# Designing a minibinder for ATP synthase subunit delta

The target is the mitochondrial ATP synthase subunit delta of Mycena citricolor.

Target sequence: MASLRLVASAVRRAPAALSLGKRGYAEASDKIKLSLALPHQSIFSSADVVQVNICAATGDMGILANHVPSVEPLRAGVVEVIESSGSKKWFVSGGFATVHPGNKLTVNVVEAAPLEEFSPEAIRTNLQEALRVAGGNGSEEDKLEARIEADVYEALQHAVASK

Starting binder sequence: MSEEEYEELEELLNSESPSPKEWEKWYERILDFLVRRGLITEEEKEELMRKARRGFYAFKIALYGVEAQ

Folding the sequences together gives this model.
């Protein structure tokens, strides 16, 4: 029984993880740690990736290692995750991308689906209706909303066609 | 933003998981934080809210094929 306690002398407590840590030498990683999350599911959980392309409200952007910290509201659009082995795409409904210090990226979205799950018929039909309303005789609010919807359907149509 | 502000933002992002029915409140709370920090204006927040409401609507229709009800 007492022999088990002799192992404690080998405790190489390395509090030096902080002093030898990434921030200590400005960790020169080519990768970022991506967490991509839905409310009930994690698509990526601290995964090493090369680059993430997002549709921010301010414009499309690519996030690579050593990107400056920022927070970006996302519009409905493609999130592309580039791994060493290849890339994967999702269309997301919206959310936020947070670039943390230390090459950490967190993407919180409400809904996301692979491009294959979207209905090309629904996209085409509803794009036509949205364009009709946007160019029609309705209120300015109705036309503005229809334009926003049309922009989403156009982005989807383009993404599905070029996948 | 300071490290403390990033911690507050992360708490807001994770304070309650967004759901299809409650996403708007969650989204607005985050935008309110960004307005308080001077990162966006009130006018920009209202535009983002409008785009989010209609964008989520369009997303659902394209994904499920019959969300117009």
């Amino acid at each position: 029984m007492a022999s088990l306690r002799l192992v404690a002398s080998a405790v190489r407590r390395a509090p030096a993880a902080l002093s030898l840590g990434k921030r200590g030498y400005a960790e020169a990683s080519d990768k970022i740690k991506l967490s991509l999350a839905l409310p009930h599911q994690s698509i990526f959980s601290s995964a090493d990736v090369v680059q993430v392309n997002i549709c921010a409200a301010t414009g499309d952007m690519g996030i690579l290692a050593n990107h400056v910290p920022s927070v970006e509201p996302l519009r409905a659009g493609v999130v592309e995750v580039i791994e060493s082995s290849g890339s994967k795409k999702w269309f997301v409904s919206g959310g936020f991308a947070t670039v943390h210090p230390g090459n950490k990226l967190t993407v919180n979205v409400v809904e996301a689906a692979p491009l294959e799950e979207f209905s090309p018929e629904a996209i085409r039909t509803n794009l036509q209706e949205a364009l009709r309303v946007a160019g029609g005789n309705g209120s300015e609010e109705d036309k503005l909303e229809a334009r926003i919807e049309a922009d989403v359907y156009e982005a989807l149509q383009h993404a599905v066609a070029s996948k | 933003m300071s490290e403390e502000e990033y911690e507050e933002l992360e708490e807001l992002l994770n304070s309650e998981s967004p759901s299809p029915k409650e996403w708007e409140k969650w989204y607005e709370r985050i935008l309110d934080f960004l307005v308080r920090r001077g990162l966006i204006t009130e006018e920009e927040k209202e535009e983002l809210m409008r785009k989010a409401r209609r964008g989520f609507y369009a997303f659902k229709i394209a994904l499920y094929g019959v969300e117009a009800q």

Every structure and binding effect here comes from computation, not measurement.

## The binder's third helix

The first candidate changes the binder's alanine 58 to lysine, and computed binding goes down sharply from the starting design. Ala58, in the third helix, nestles against the target's Glu149, Val152 and Tyr153. Lysine keeps only Tyr153, and the binder's Arg50 and Lys51 lose the target's Ile148. A long, charged side chain probably fits poorly here and nudges the helix away.

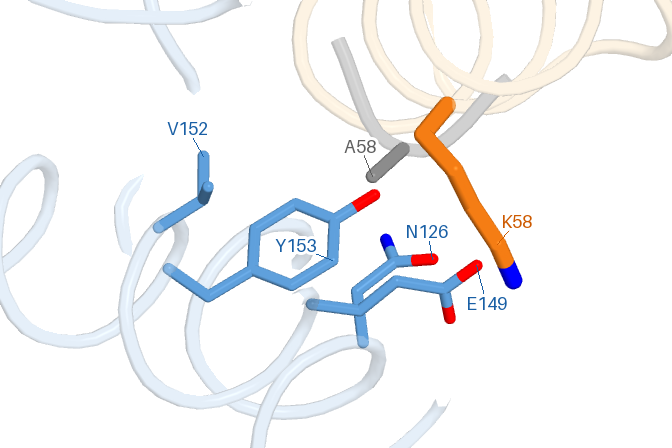
Alanine 58 to lysine near the target's Glu149, Val152 and Tyr153, with the old side chain gray, the new one orange and target residues blue. Here and below, any dashes link polar atoms that lie close in one sampled model; only those that persist from model to model count as bonds in the text.

Next come tyrosine 6 to lysine, leucine 48 to glutamate, arginine 50 to lysine and alanine 62 to isoleucine. This candidate is predicted to bind far more weakly. The original residues touch widely separated parts of the target, including Pro69, Pro73, Ile148 and Phe118, respectively. No reliable bound structure emerges, so the cause cannot be traced.

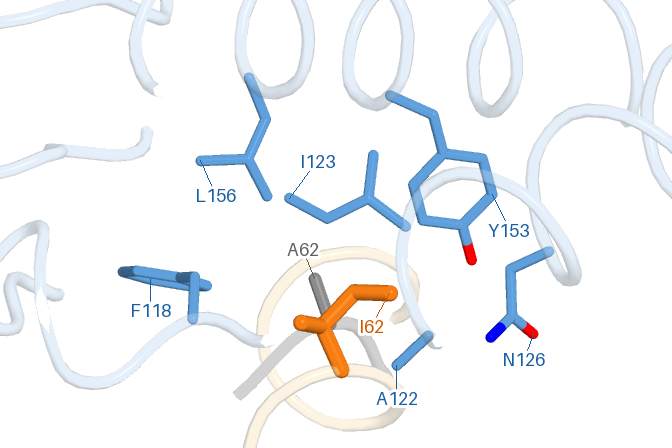
Alanine 62 to isoleucine near the target's Phe118, Ala122 and Ile123.

Changing only alanine 62 to histidine gives a candidate that underperforms badly in silico. Ala62 rests on the target's Phe118, and its backbone hydrogen-bonds to that of the target's Ser119. Histidine still touches Phe118 but loses the bond, perhaps because its ring holds the backbones apart.

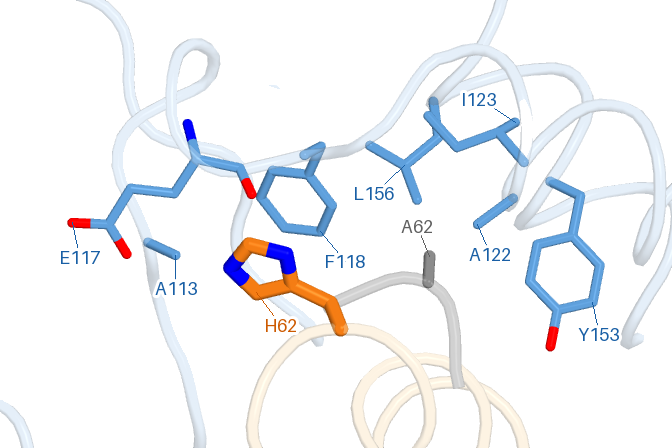
Alanine 62 to histidine near the target's Glu117, Phe118 and Tyr153.

## Around the target's Phe96, Val110 and Glu111

With glutamate 16 to arginine, phenylalanine 56 to tyrosine and tyrosine 57 to arginine, computed binding goes up. Glu16, in the loop after the first helix, has no lasting contact, whereas arginine reaches the target's Pro39 and hydrogen-bonds to the backbone of Val109. Tyr56 stays on the target's Val110 and trades contact with Ser93 for a hydrogen bond to Glu111. Arg57 adds a salt bridge to the target's Glu149, which tyrosine only leans on. Any of these could contribute, and all carry forward in the best design so far.

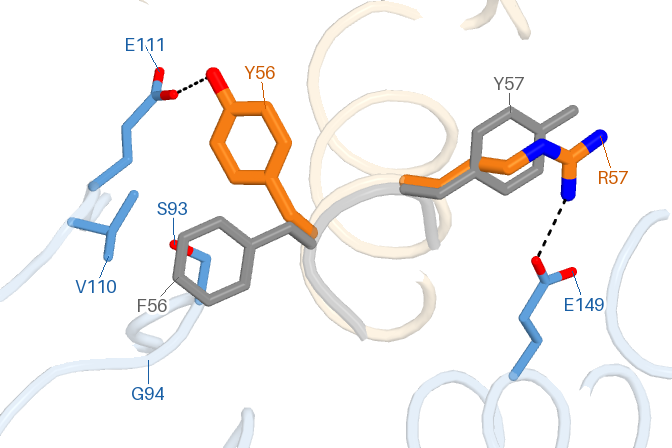
Phenylalanine 56 to tyrosine and tyrosine 57 to arginine near the target's Val110, Glu111 and Glu149.

The next candidate combines leucine 13 to phenylalanine, arginine 50 to glutamine and phenylalanine 59 to arginine. It is predicted to bind much more weakly than the best design so far. Leu13 normally meets the target's Phe96, Arg50 lies along its Leu144 and Ile148, and Phe59 fills a site that includes its Phe91, Val92 and Phe118. Burying a charge in that oily site is a plausible problem, but there is no trustworthy model of the complex to check.

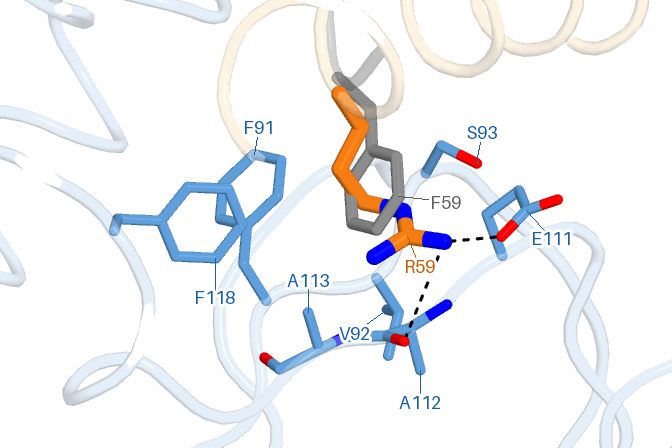
Phenylalanine 59 to arginine near the target's Phe91, Val92 and Phe118.

Tryptophan 26 to tyrosine, isoleucine 30 to valine and phenylalanine 59 to isoleucine together send computed binding far down. In the second helix, Tyr26 and Val30 still touch the target's Phe96, but position 26 loses Asn108. Ile59 keeps most of phenylalanine's partners, apart from the target's Ala112. Each replacement is smaller, so looser packing may be the shared cost.

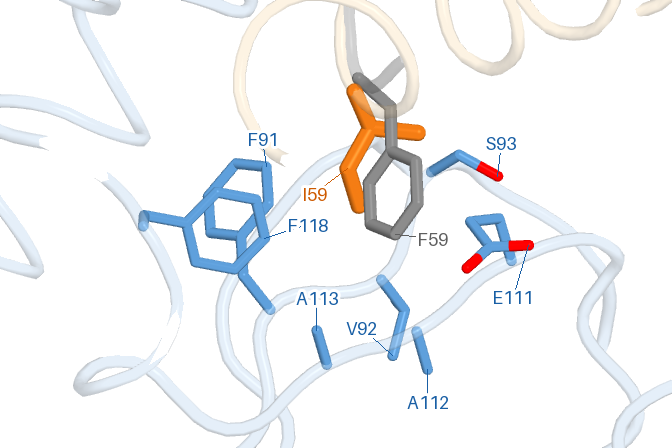
Phenylalanine 59 to isoleucine near the target's Phe91, Ala112 and Phe118.

## Along the binder's second and third helices

Changing leucine 34 to isoleucine leaves predicted binding about the same. Both side chains reach the target's Val71 from the second helix, and isoleucine also touches Phe96. They are similarly sized and hydrophobic, which may make them interchangeable here. Leu34 stays.

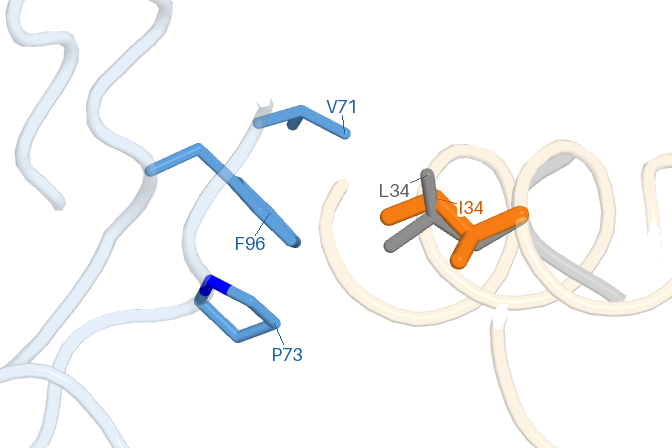
Leucine 34 to isoleucine near the target's Val71 and Phe96.

A candidate with asparagine 14 to aspartate, lysine 51 to arginine and lysine 60 to methionine performs on a par with the best design so far in silico. Before and after, position 14 only grazes the target's Asn108, position 60 only brushes its Glu111, and position 51 lies against its Ile148. The binder's Tyr56 and Tyr64 lose their hydrogen bonds to Glu111, suggesting these bonds are not essential. None of the replacements is kept.

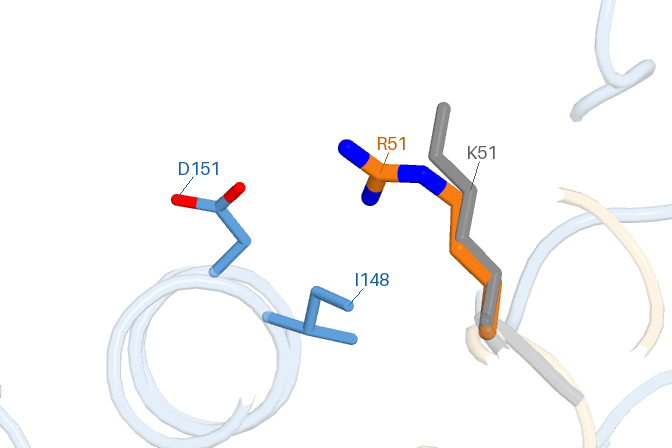
Lysine 51 to arginine near the target's Ile148 and Asp151.

On its own, lysine 51 to arginine makes no real difference to computed binding. Both residues offer a carbon stem and a positive tip, and either stem can presumably cover the target's Ile148. Lys51 remains.

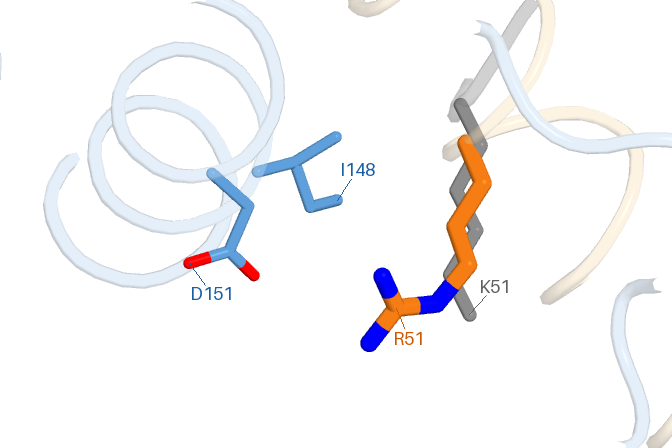
The single replacement lysine 51 to arginine beside the target's Ile148 and Asp151.

With alanine 62 to leucine, the binder is predicted to bind more weakly. Leucine finds hydrophobic company in the target's Phe118, Ala122, Ile123 and Tyr153, yet the backbone hydrogen bond to Ser119 disappears, as it does with histidine. Extra packing apparently cannot make up for the close approach that alanine allows, and Ala62 stays.

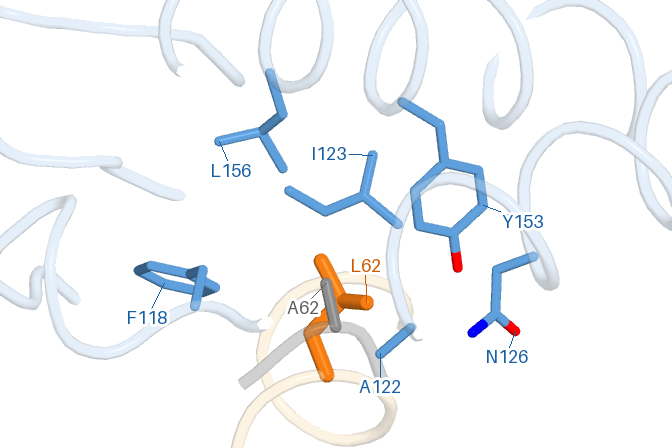
Alanine 62 to leucine near the target's Phe118, Ala122, Ile123 and Tyr153.

## The binder's first helix and loop

Proline 18 to glycine outperforms the best design so far in silico. Pro18, in the loop between the first two helices, hardly reaches the target's His40, while glycine hydrogen-bonds to it through the backbone. Removing proline's ring frees the backbone and exposes an amide hydrogen, either of which could enable the bond. Gly18 carries forward.

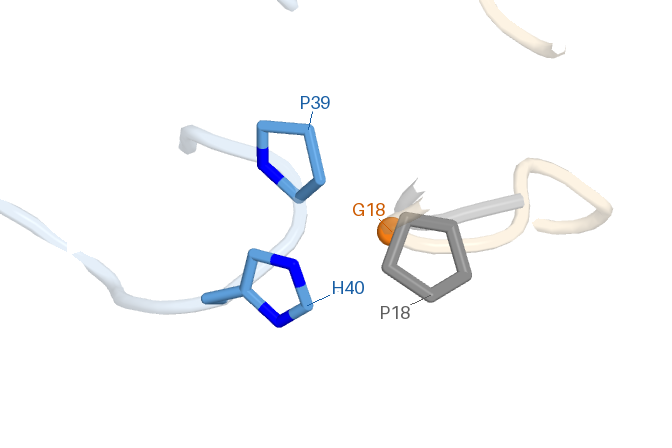
Proline 18 to glycine near the target's Pro39 and His40.

Computed binding drops steeply with tyrosine 6 to phenylalanine, leucine 13 to asparagine, arginine 16 to tryptophan and alanine 58 to leucine. Phe6 keeps tyrosine's contacts, but polar Asn13 loses the target's Phe96, and Trp16 lacks arginine's hydrogen bonds to the target backbone at Val109 and Val110. Leu58 retains alanine's partners, yet the binder's Arg50 and Lys51 leave the target's Ile148, just as with lysine at 58. Several losses could share the blame.

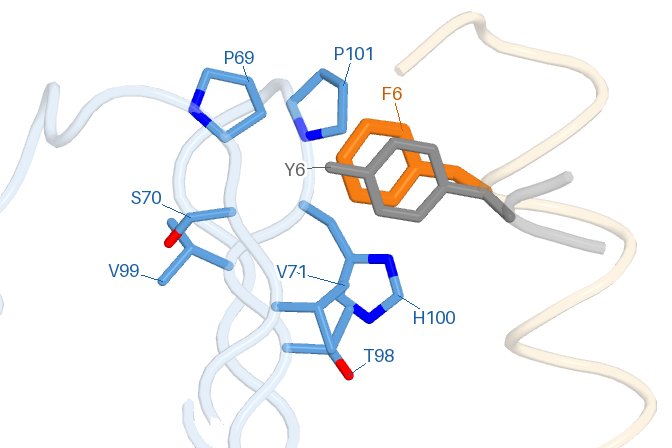
Tyrosine 6 to phenylalanine near the target's Pro69, Thr98 and Pro101.

Another candidate brings together tyrosine 6 to phenylalanine, glutamate 10 to glutamine, arginine 37 to lysine and glycine 55 to alanine. It is predicted to bind more tightly. Phe6 adds the target's Ser70 to its contacts with Pro69, Thr98 and Pro101. Glu10 merely rests on the target's His100, while Gln10 hydrogen-bonds to His100, Thr106 and Asn108, likely because its amide can both donate and accept. Position 37 still has no stable contact, and position 55 still only skims the target, although alanine generally steadies a helix. Gln10 is an appealing explanation but is not tested alone. All these replacements enter the best design so far.

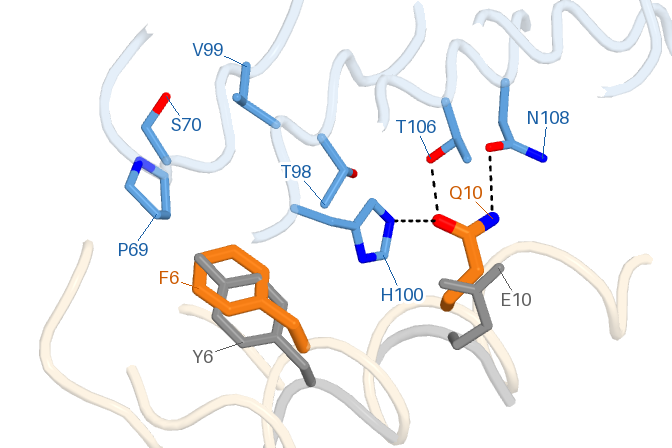
Tyrosine 6 to phenylalanine and glutamate 10 to glutamine near the target's Pro69, His100, Thr106 and Asn108.

## Near the target's Val71, Glu111 and His40

For leucine 34 to methionine, computed binding is essentially unchanged. The flexible methionine keeps leucine's contact with the target's Val71 and extends to Pro73 and Phe96. As with isoleucine, touching more brings no evident benefit, and Leu34 is retained.

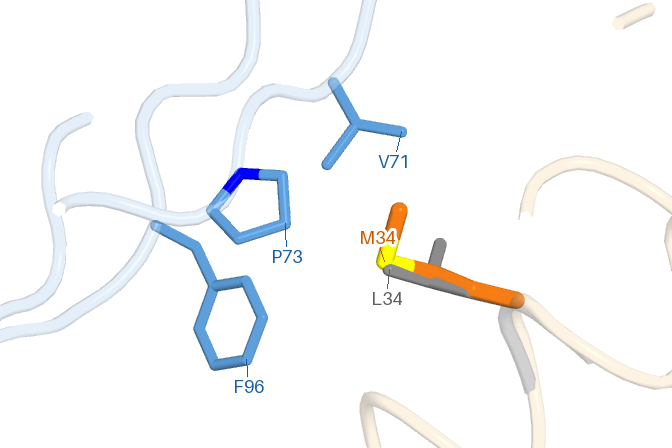
Leucine 34 to methionine near the target's Val71, Pro73 and Phe96.

The candidate with phenylalanine 6 to alanine, glutamine 10 to arginine, phenylalanine 59 to arginine and leucine 63 to tyrosine underperforms by a wide margin in silico. Ala6 no longer holds the target, and Arg10 gives up glutamine's hydrogen bonds. Arg59 forms a salt bridge with the target's Glu111 but abandons Phe91, Val92, Ser93 and Ala112. Tyr63 hydrogen-bonds to the target's Glu117 while losing Ala113 and Phe118. The new polar contacts seem a poor exchange for so much lost at both ends of the binder.

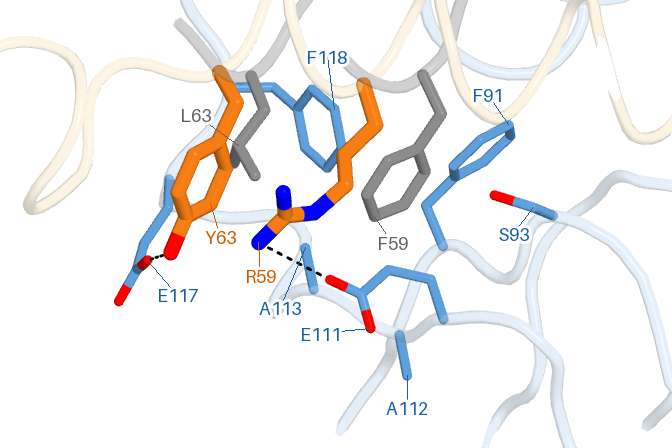
Phenylalanine 59 to arginine and leucine 63 to tyrosine near the target's Phe91, Glu111, Glu117 and Phe118.

Combining leucine 9 to proline, proline 20 to leucine and leucine 39 to isoleucine yields a binder predicted to bind far more weakly. Leu9 rests on the target's Val71, Pro20 meets its His40, and Leu39 lightly brushes its Val71. None of the replacements keeps a lasting contact. Proline may also distort the first helix, which would explain why neighboring Gln10 loses the target's Thr106.

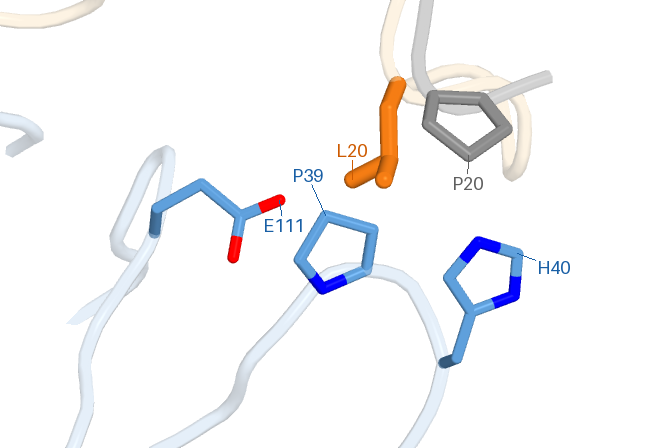
Proline 20 to leucine near the target's Pro39 and His40.

## The whole interface

The best design overall carries Phe6, Gln10, Arg16, Gly18, Lys37, Ala55, Tyr56 and Arg57. It is predicted to bind far more tightly than the starting design, with a confidently modelled interface.

Final binder sequence: MSEEEFEELQELLNSRSGSPKEWEKWYERILDFLVRKGLITEEEKEELMRKARRAYRAFKIALYGVEAQ

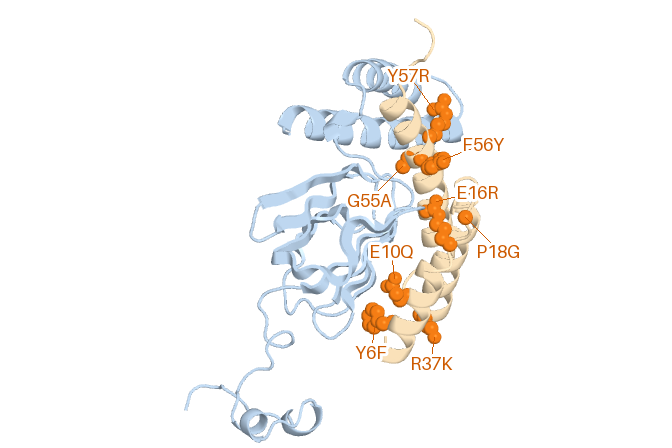
The final complex, with the target pale blue, the binder pale orange and side chains that differ from the start as orange spheres.

The predictions favor a hydrophobic core, with the binder's Phe59 against the target's Phe91 and Phe118, Leu63 alongside, and Leu13, Trp26 and Ile30 around the target's Phe96. In the first helix, they favor an aromatic ring at 6 and leucine at 9. Most of this evidence comes from combined replacements, so individual contributions remain uncertain.

Around that core, the favored designs offer the target polar partners: Gln10 for His100, Thr106 and Asn108, Arg16 for the backbone of Val109 and Val110, and Arg57 for Glu149. The clearest single gain is glycine at 18, whose backbone meets the target's His40. Binder position 34 tolerates leucine, isoleucine or methionine, and 51 takes lysine or arginine.

Binder positions 58 and 62 appear to need alanine's small size, since every candidate enlarging either is predicted to bind more weakly. The predictions also argue against shrinking or charging the hydrophobic core, putting proline in the first helix, and trading the backbone hydrogen bond to the target's Ser119 for extra side-chain contact.